# Tuning a nanobody against a Bacillus glycosyltransferase

The target was a family 2 glycosyltransferase from the Bacillus subtilis group, possibly a single domain of it: MYKPCDKKTIVSFTMVKNEADIIEVFIRYNLKFLDHMFISINRPNDETRTILQNLLNEGLPITLWEDDDPSFEQNKKTTEAYHKISKEFNFDAIIFWTPMSLYMEI

The starting binder was a nanobody: QVQLVESGGGLVQAGGSLRLSCAASGFTVSDNPMRWYRQAPGKEREWVAAISSSGGSTYYADSVKGRFTISRDNAKNTVYLQMNSLKPEDTAVYYCNVLATDPGRKYTPYWGQGTQVTVSA

Backbone model:
């Protein structure tokens, strides 16, 4: 066997609404470990969308969705995102977490 | 199949310059955003620069702005990273990266094998 760059492809999915105060730090930190981040934007009324668009334009490996559905169907939306990502992208692992996860875990 | 092959690394003194190349096959570089990353021993991978597919817009990490320039040559299907005013902190293995697909396949992040850049004080 050759010794190519034998890297596992690790991606994440995150749903955000009003996270303008932490979203840039969250993304830049996690992209040290992840190959790609998928972010669903759910009807924010702060600068969250603008910050995310600026990061995308900077060339960071992220994909942004708009989610205009106001419903509280988090499990359903996560399942739909998994199927959408799995259908179009190859990855070895996917992490489902929120910007708060870094502050709530050890 | 998609392949990326980096070259042009070496040993250089601080303040010096190097030009890295990323030769691509299995896809067209002008059709896909291309990126450079680097990783020093024992450290996390760090994004360095990107070039967009359309228009060729370029983007840089703050740590390299003004010193590094990403470009591409579509005729050679190759992306470049011109590195000027090199510092010891730039010492790393440099990788190019693309999110690309073979026809009828899913998008996949592809990485090259990397090229070593060592900047001595």

Numbering runs sequentially along each chain, without an antibody scheme. All structures and binding outcomes here were computed predictions, not measurements.

The site had three parts. The binder's R35, W47, A50 and Y59 met target N57 to P61, where a helix runs into a loop. CDR3 lay along a second helix end, target S86 to N90, and reached T9. Framework residues E44, R45 and W111 covered target K7, K32, F33 and D35.

## 1. Y59N and L99Y

Binder Y59 lay against target N57 and E58, hydrogen-bonding to the N57 backbone, while L99 rested on target F89. With both substituted, the starting design was predicted to remain the better binder. The variant could not be placed reliably, so no contacts explained the loss.

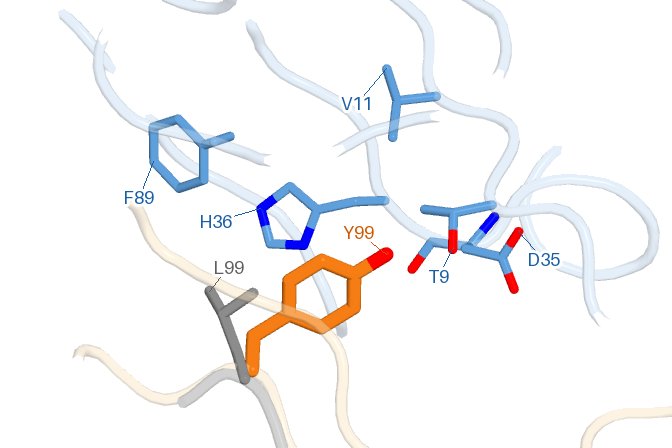
L99Y beside target T9, D35, H36 and F89, with the old side chain gray, the new one orange and target residues blue. The close-ups each come from a single predicted structure, whose polar contacts are dashed; the discussion ignores those that don't recur across predictions.

## 2. S54G and Y107L

S54 in CDR2 had no steady partner. Y107 in CDR3 leaned on target F89 and paired its backbone with those of E88 and N90. In the model, the pair appeared to impair binding. The pose was uncertain, and neither substitution could be blamed alone.

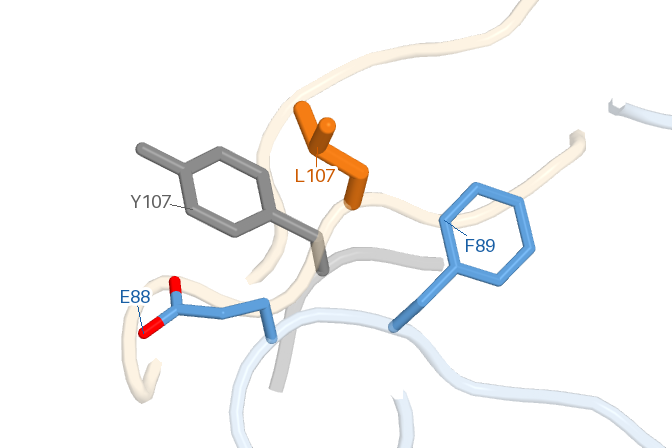
Y107L beside target E88 and F89.

## 3. R35Q and Y107P

Binder R35 hydrogen-bonded to the backbone of target G59 and touched P61, while Y107 paired with target E88 and N90. Put simply, this design was expected to stick less tightly. No dependable pose emerged, but proline lacks an amide hydrogen and may have disrupted the backbone pairing.

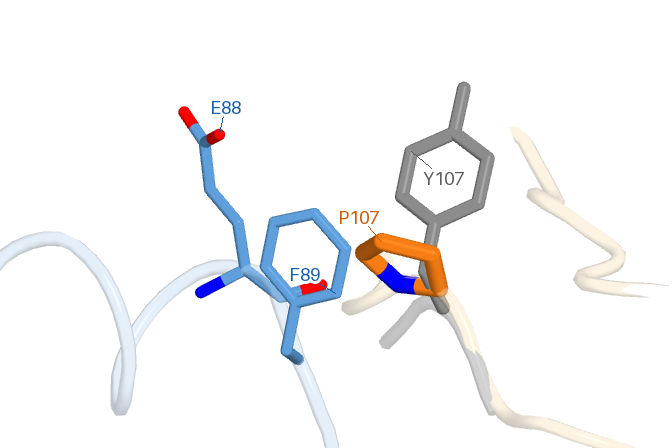
Y107P laid onto the starting pose, beside target E88 and F89.

## 4. Y59E and Y107F

These substitutions replaced the tyrosines lying on target N57 and E58 and on F89, respectively. On this prediction, binding became weaker. The geometry was unresolved, though a glutamate beside target E58 could have been repelled.

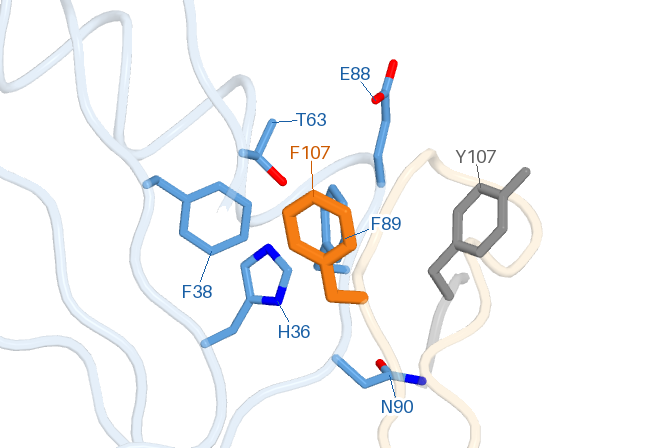
Y107F laid onto the starting pose, near target H36, E88, F89 and N90.

## 5. R35K and Y107L

Lysine replaced the arginine bonded to target G59, and leucine the ring on target F89. The computed call was that binding went down. There was no trustworthy pose to inspect. Lysine keeps arginine's charge but lacks its reach and flat array of hydrogen-bond donors, which may have mattered.

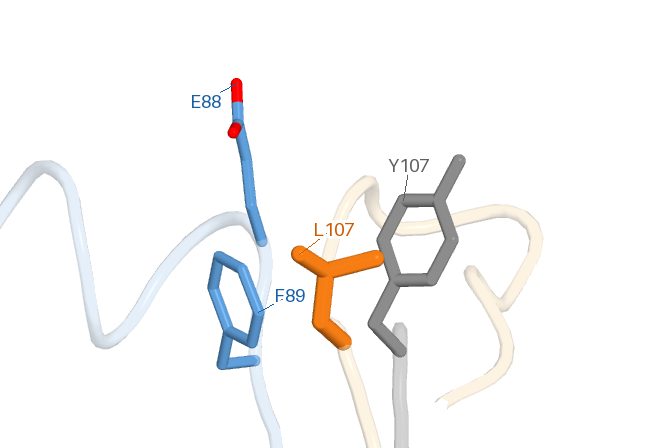
Y107L laid onto the starting pose, beside target E88 and F89.

## 6. R35N and P109M

Binder R35 contacted target G59 and P61, and P109 in CDR3 sat on target T9. Versus the starting design, this variant was predicted to be the weaker binder. Its placement was unclear; asparagine may have been too short, or losing proline may have loosened CDR3.

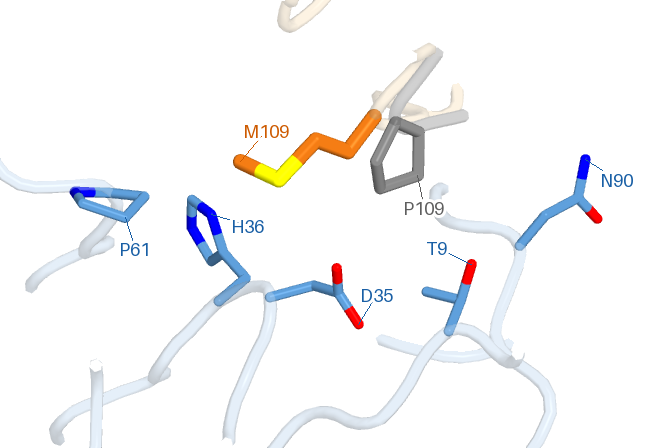
P109M laid onto the starting pose, near target T9, D35 and H36.

## 7. P33V and T101R

Neither P33 in CDR1 nor T101 in CDR3 touched the target consistently. With both substituted, the starting design was outperformed in predicted binding, and the variant became the current lead. V33 settled against target G59, and R101 formed a salt bridge with target E88. Glycine leaves its backbone exposed, which plausibly suited a small nonpolar neighbour, but either substitution could have supplied the gain.

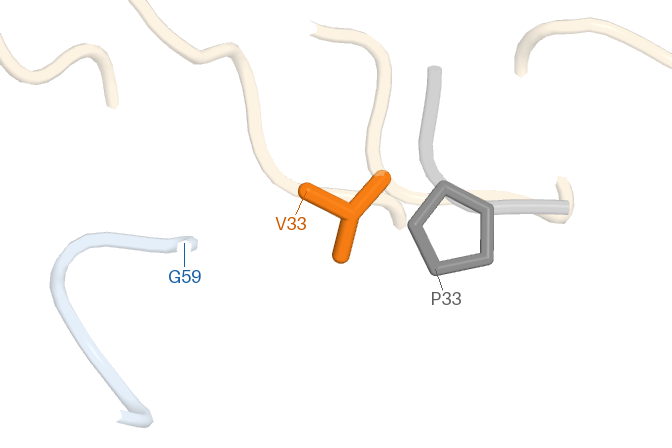
P33V beside target G59.

## 8. S52R and S53D

Both CDR2 serines lacked stable target contacts. Replacing them appeared to improve modelled binding, and both substitutions were carried forward. R52 hydrogen-bonded to the backbone of target L56, D53 found no partner, and Y59 lost its bond to target N57. Helix ends expose carbonyls, so a long, positive donor probably suited this spot, although R52 was not tested alone.

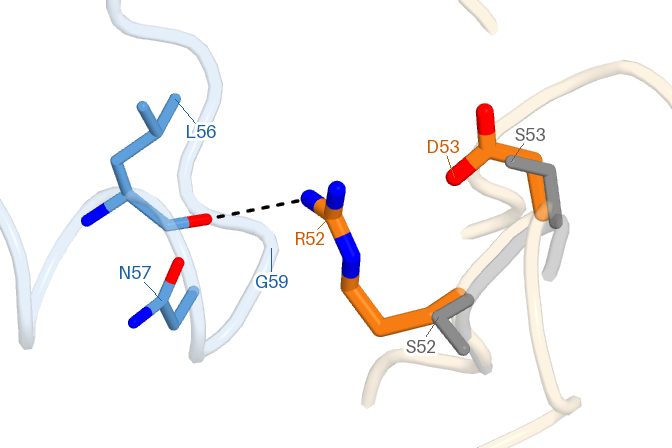
S52R and S53D near target L56, N57 and G59.

## 9. A50Q and R52T

Binder A50 sat against target G59, and R52 held the L56 backbone. On this prediction, the substitutions made binding far weaker than in the current lead. No pose was convincing. Glutamine may have crowded a tight space, and threonine was probably too short to replace arginine's bond.

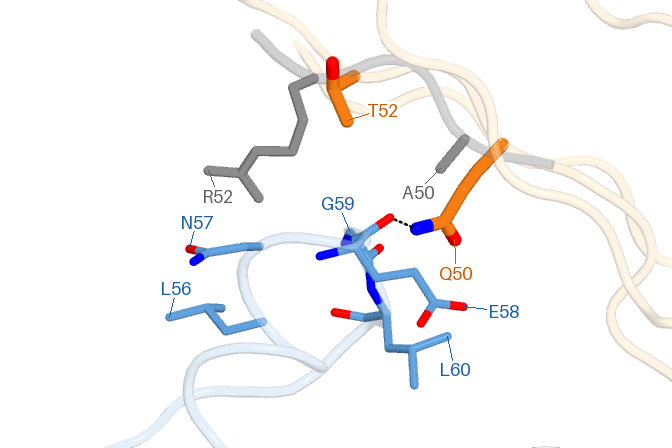
R52T and A50Q along target L56 to L60.

## 10. G55D and T108R

G55 in CDR2 made no lasting contact, whereas T108 in CDR3 nestled against target N90 and hydrogen-bonded to it. Here predicted binding went down. D55 stayed free and R108 only grazed N90, although Y59 regained its bond to target N57. A compact hydroxyl side chain seemed the better fit for N90.

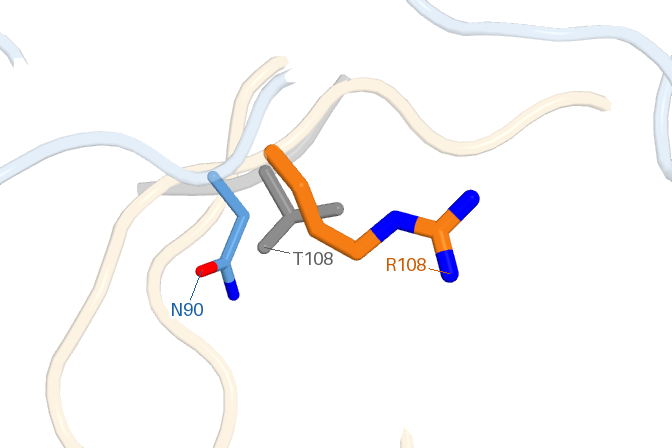
T108R beside target N90.

## 11. K106H and P109Y

Binder K106 lay across target E88, F89 and N90 and bonded to the S86 backbone. Binder P109 touched target T9 and D35. Against the current lead, the variant was modelled as the weaker binder.

H106 bonded to the target K87 backbone instead, Y109 bonded to target H36 and the D35 backbone, and Y59 recovered its N57 bond. However, binder T108 lost its packing on N90, and W111 its bond to D35. The new bonds apparently did not repay the disturbance.

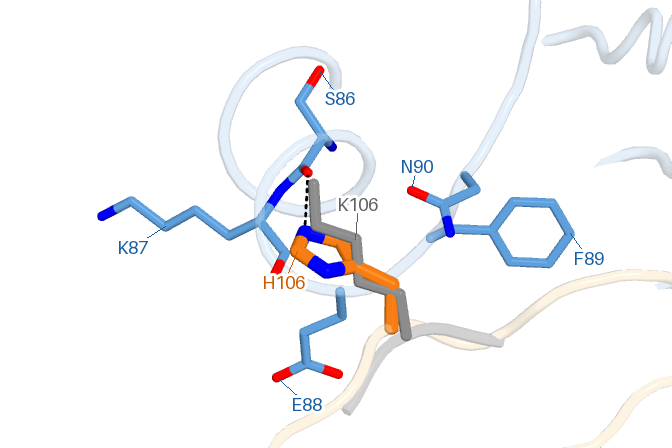
K106H along target S86 to N90.

## 12. Y59L and Y107N

Binder Y59 covered target N57 and E58, and Y107 lay along target E88 to N90. With these substitutions, the current lead stayed by far the better predicted binder. The variant had no well-defined pose. Polar asparagine may have been a poor partner for target F89, but the loss at position 59 could also have counted.

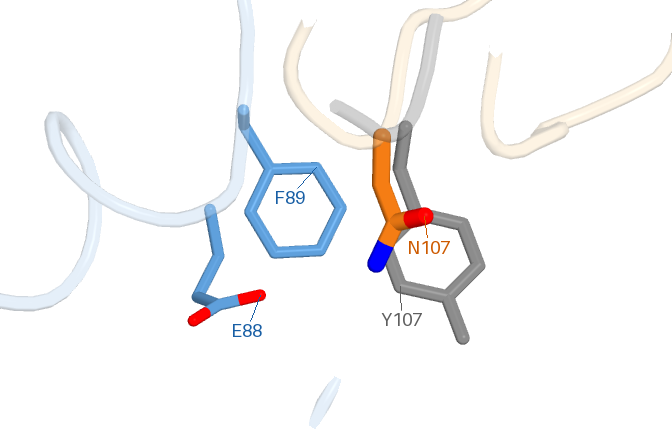
Y107N beside target E88 and F89.

## 13. R35T and K106L

Binder R35 and K106 donated hydrogen bonds to the target backbone at G59 and S86. Replacing both appeared to impair computed binding severely. No reliable structure was available, but threonine is short and leucine's side chain cannot donate, so both patches may have lost an anchor.

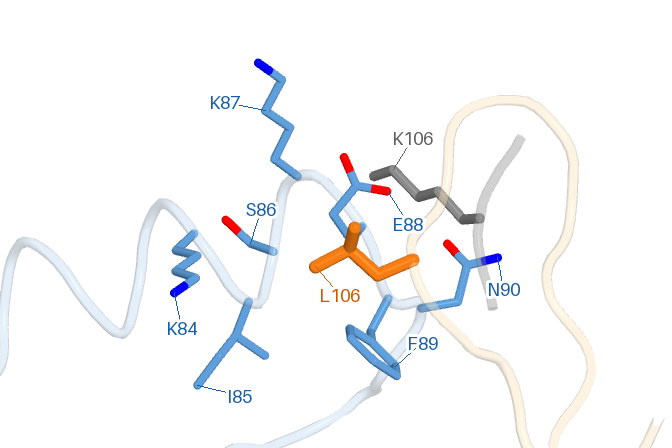
K106L laid onto the current lead's pose, along target K84 to N90.

## 14. N32H, Y59H, R105G and Y107L

Binder N32 had no steady contact, Y59 rested on target N57 and E58, R105 brushed target E88, and Y107 ran along target E88 to N90. Put simply, the four substitutions were predicted to make the binder stick more tightly, and this became the current lead.

H59 restored the bond to the target N57 backbone. L107 kept the backbone pairing and the contact with F89, while H32 and G105 stayed unengaged. Binder D102 gained a bond to target N90, and P109 reached target F89. Glycine may have let CDR3 settle closer. Since Y107L had also appeared in two losing designs, it could not simply be credited.

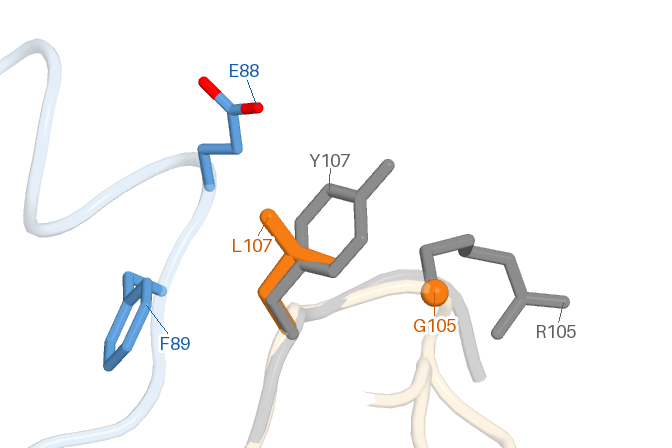
Y107L and R105G beside target E88 and F89.

## 15. R52S, H59Y, L107A and T108R

Binder R52 and H59 bonded to the target backbone at L56 and N57, L107 touched target F89, and T108 bonded to N90. On this prediction, binding became much weaker. S52 lost contact, and R108 merely skimmed target F89 and N90. Y59 and A107 kept their backbone bonds, so positions 52 and 108 were the likelier causes.

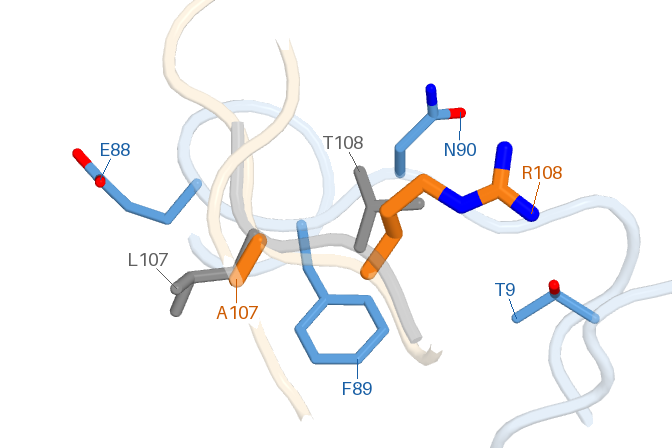
L107A and T108R near target T9, E88, F89 and N90.

## 16. R35I and H59I

Binder R35 and H59 held the target backbone at G59 and N57. The call was a steep drop in predicted binding. The variant's position was indeterminate, but an isoleucine side chain could have supplied neither hydrogen bond.

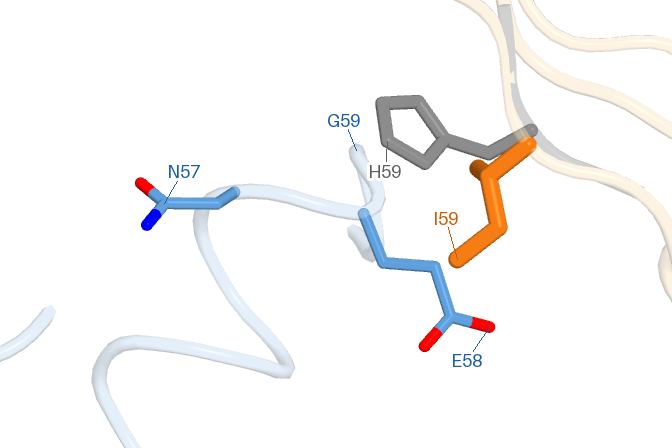
H59I laid onto the current lead's pose, beside target N57, E58 and G59.

## 17. D102G and K106P

Binder D102 bonded to target N90, and K106 stretched over target E88 to N90 to reach the S86 backbone. Versus the current lead, this design was expected to be the weaker binder. G102 made no steady contact, and P106 touched only F89 and N90. The missing hydrogen bonds offered a plausible explanation.

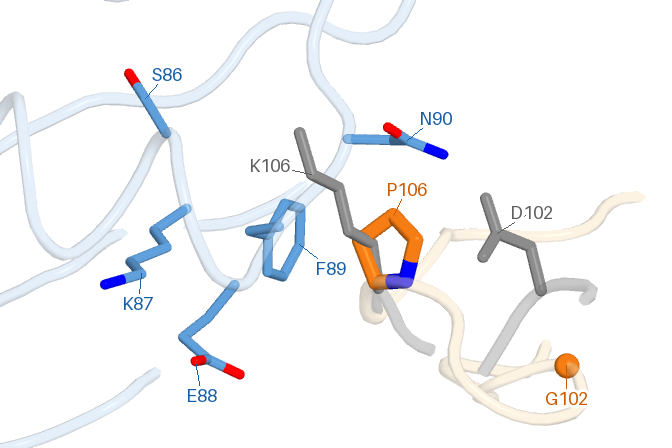
K106P and D102G along target S86 to N90.

## 18. R35V and L107Y

Binder R35 engaged target G59 and P61, and L107 lay against target F89. With both substituted, the current lead remained much the better binder in the prediction. No firm pose resulted. Tyrosine at 107 had served in earlier leads, so suspicion fell mainly on the lost arginine.

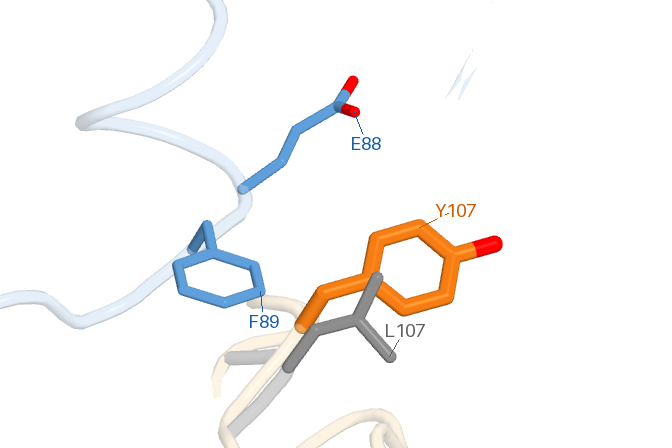
L107Y beside target E88 and F89.

## What the predictions favored

Design 14 was the best overall, with far better predicted binding than the start. It carried N32H, P33V, S52R, S53D, Y59H, T101R, R105G and Y107L.

Its sequence was: QVQLVESGGGLVQAGGSLRLSCAASGFTVSDHVMRWYRQAPGKEREWVAAIRDSGGSTHYADSVKGRFTISRDNAKNTVYLQMNSLKPEDTAVYYCNVLARDPGGKLTPYWGQGTQVTVSA

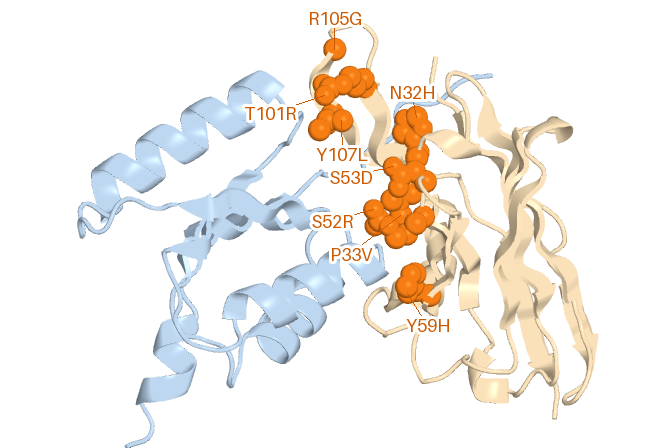
The whole final complex, with the target pale blue, the binder pale orange and side chains that differ from the start as orange spheres.

Above all, the predictions favored side chains that hydrogen-bond to the target's exposed backbone near its helix ends. Binder R52, H59 and R35 served target L56, N57 and G59, and K106 served S86. Small nonpolar residues at binder positions 33 and 50 appeared to suit the surface around target G59.

Along target E88 to N90, the favored CDR3 paired through its backbone at 107, set nonpolar L99, L107 and P109 against F89, and offered short polar D102 and T108 to N90. The R101 salt bridge was not among the final contacts. Framework E44, R45, W47 and W111 completed the interface but were never varied.

The predictions disfavored every design that replaced binder R35, R52 or K106, put arginine at 108, or put proline or asparagine at 107. Because substitutions always came in groups, these individual preferences remained inferences. The favored course was to keep the long donors and build new contacts from nearby positions that had none.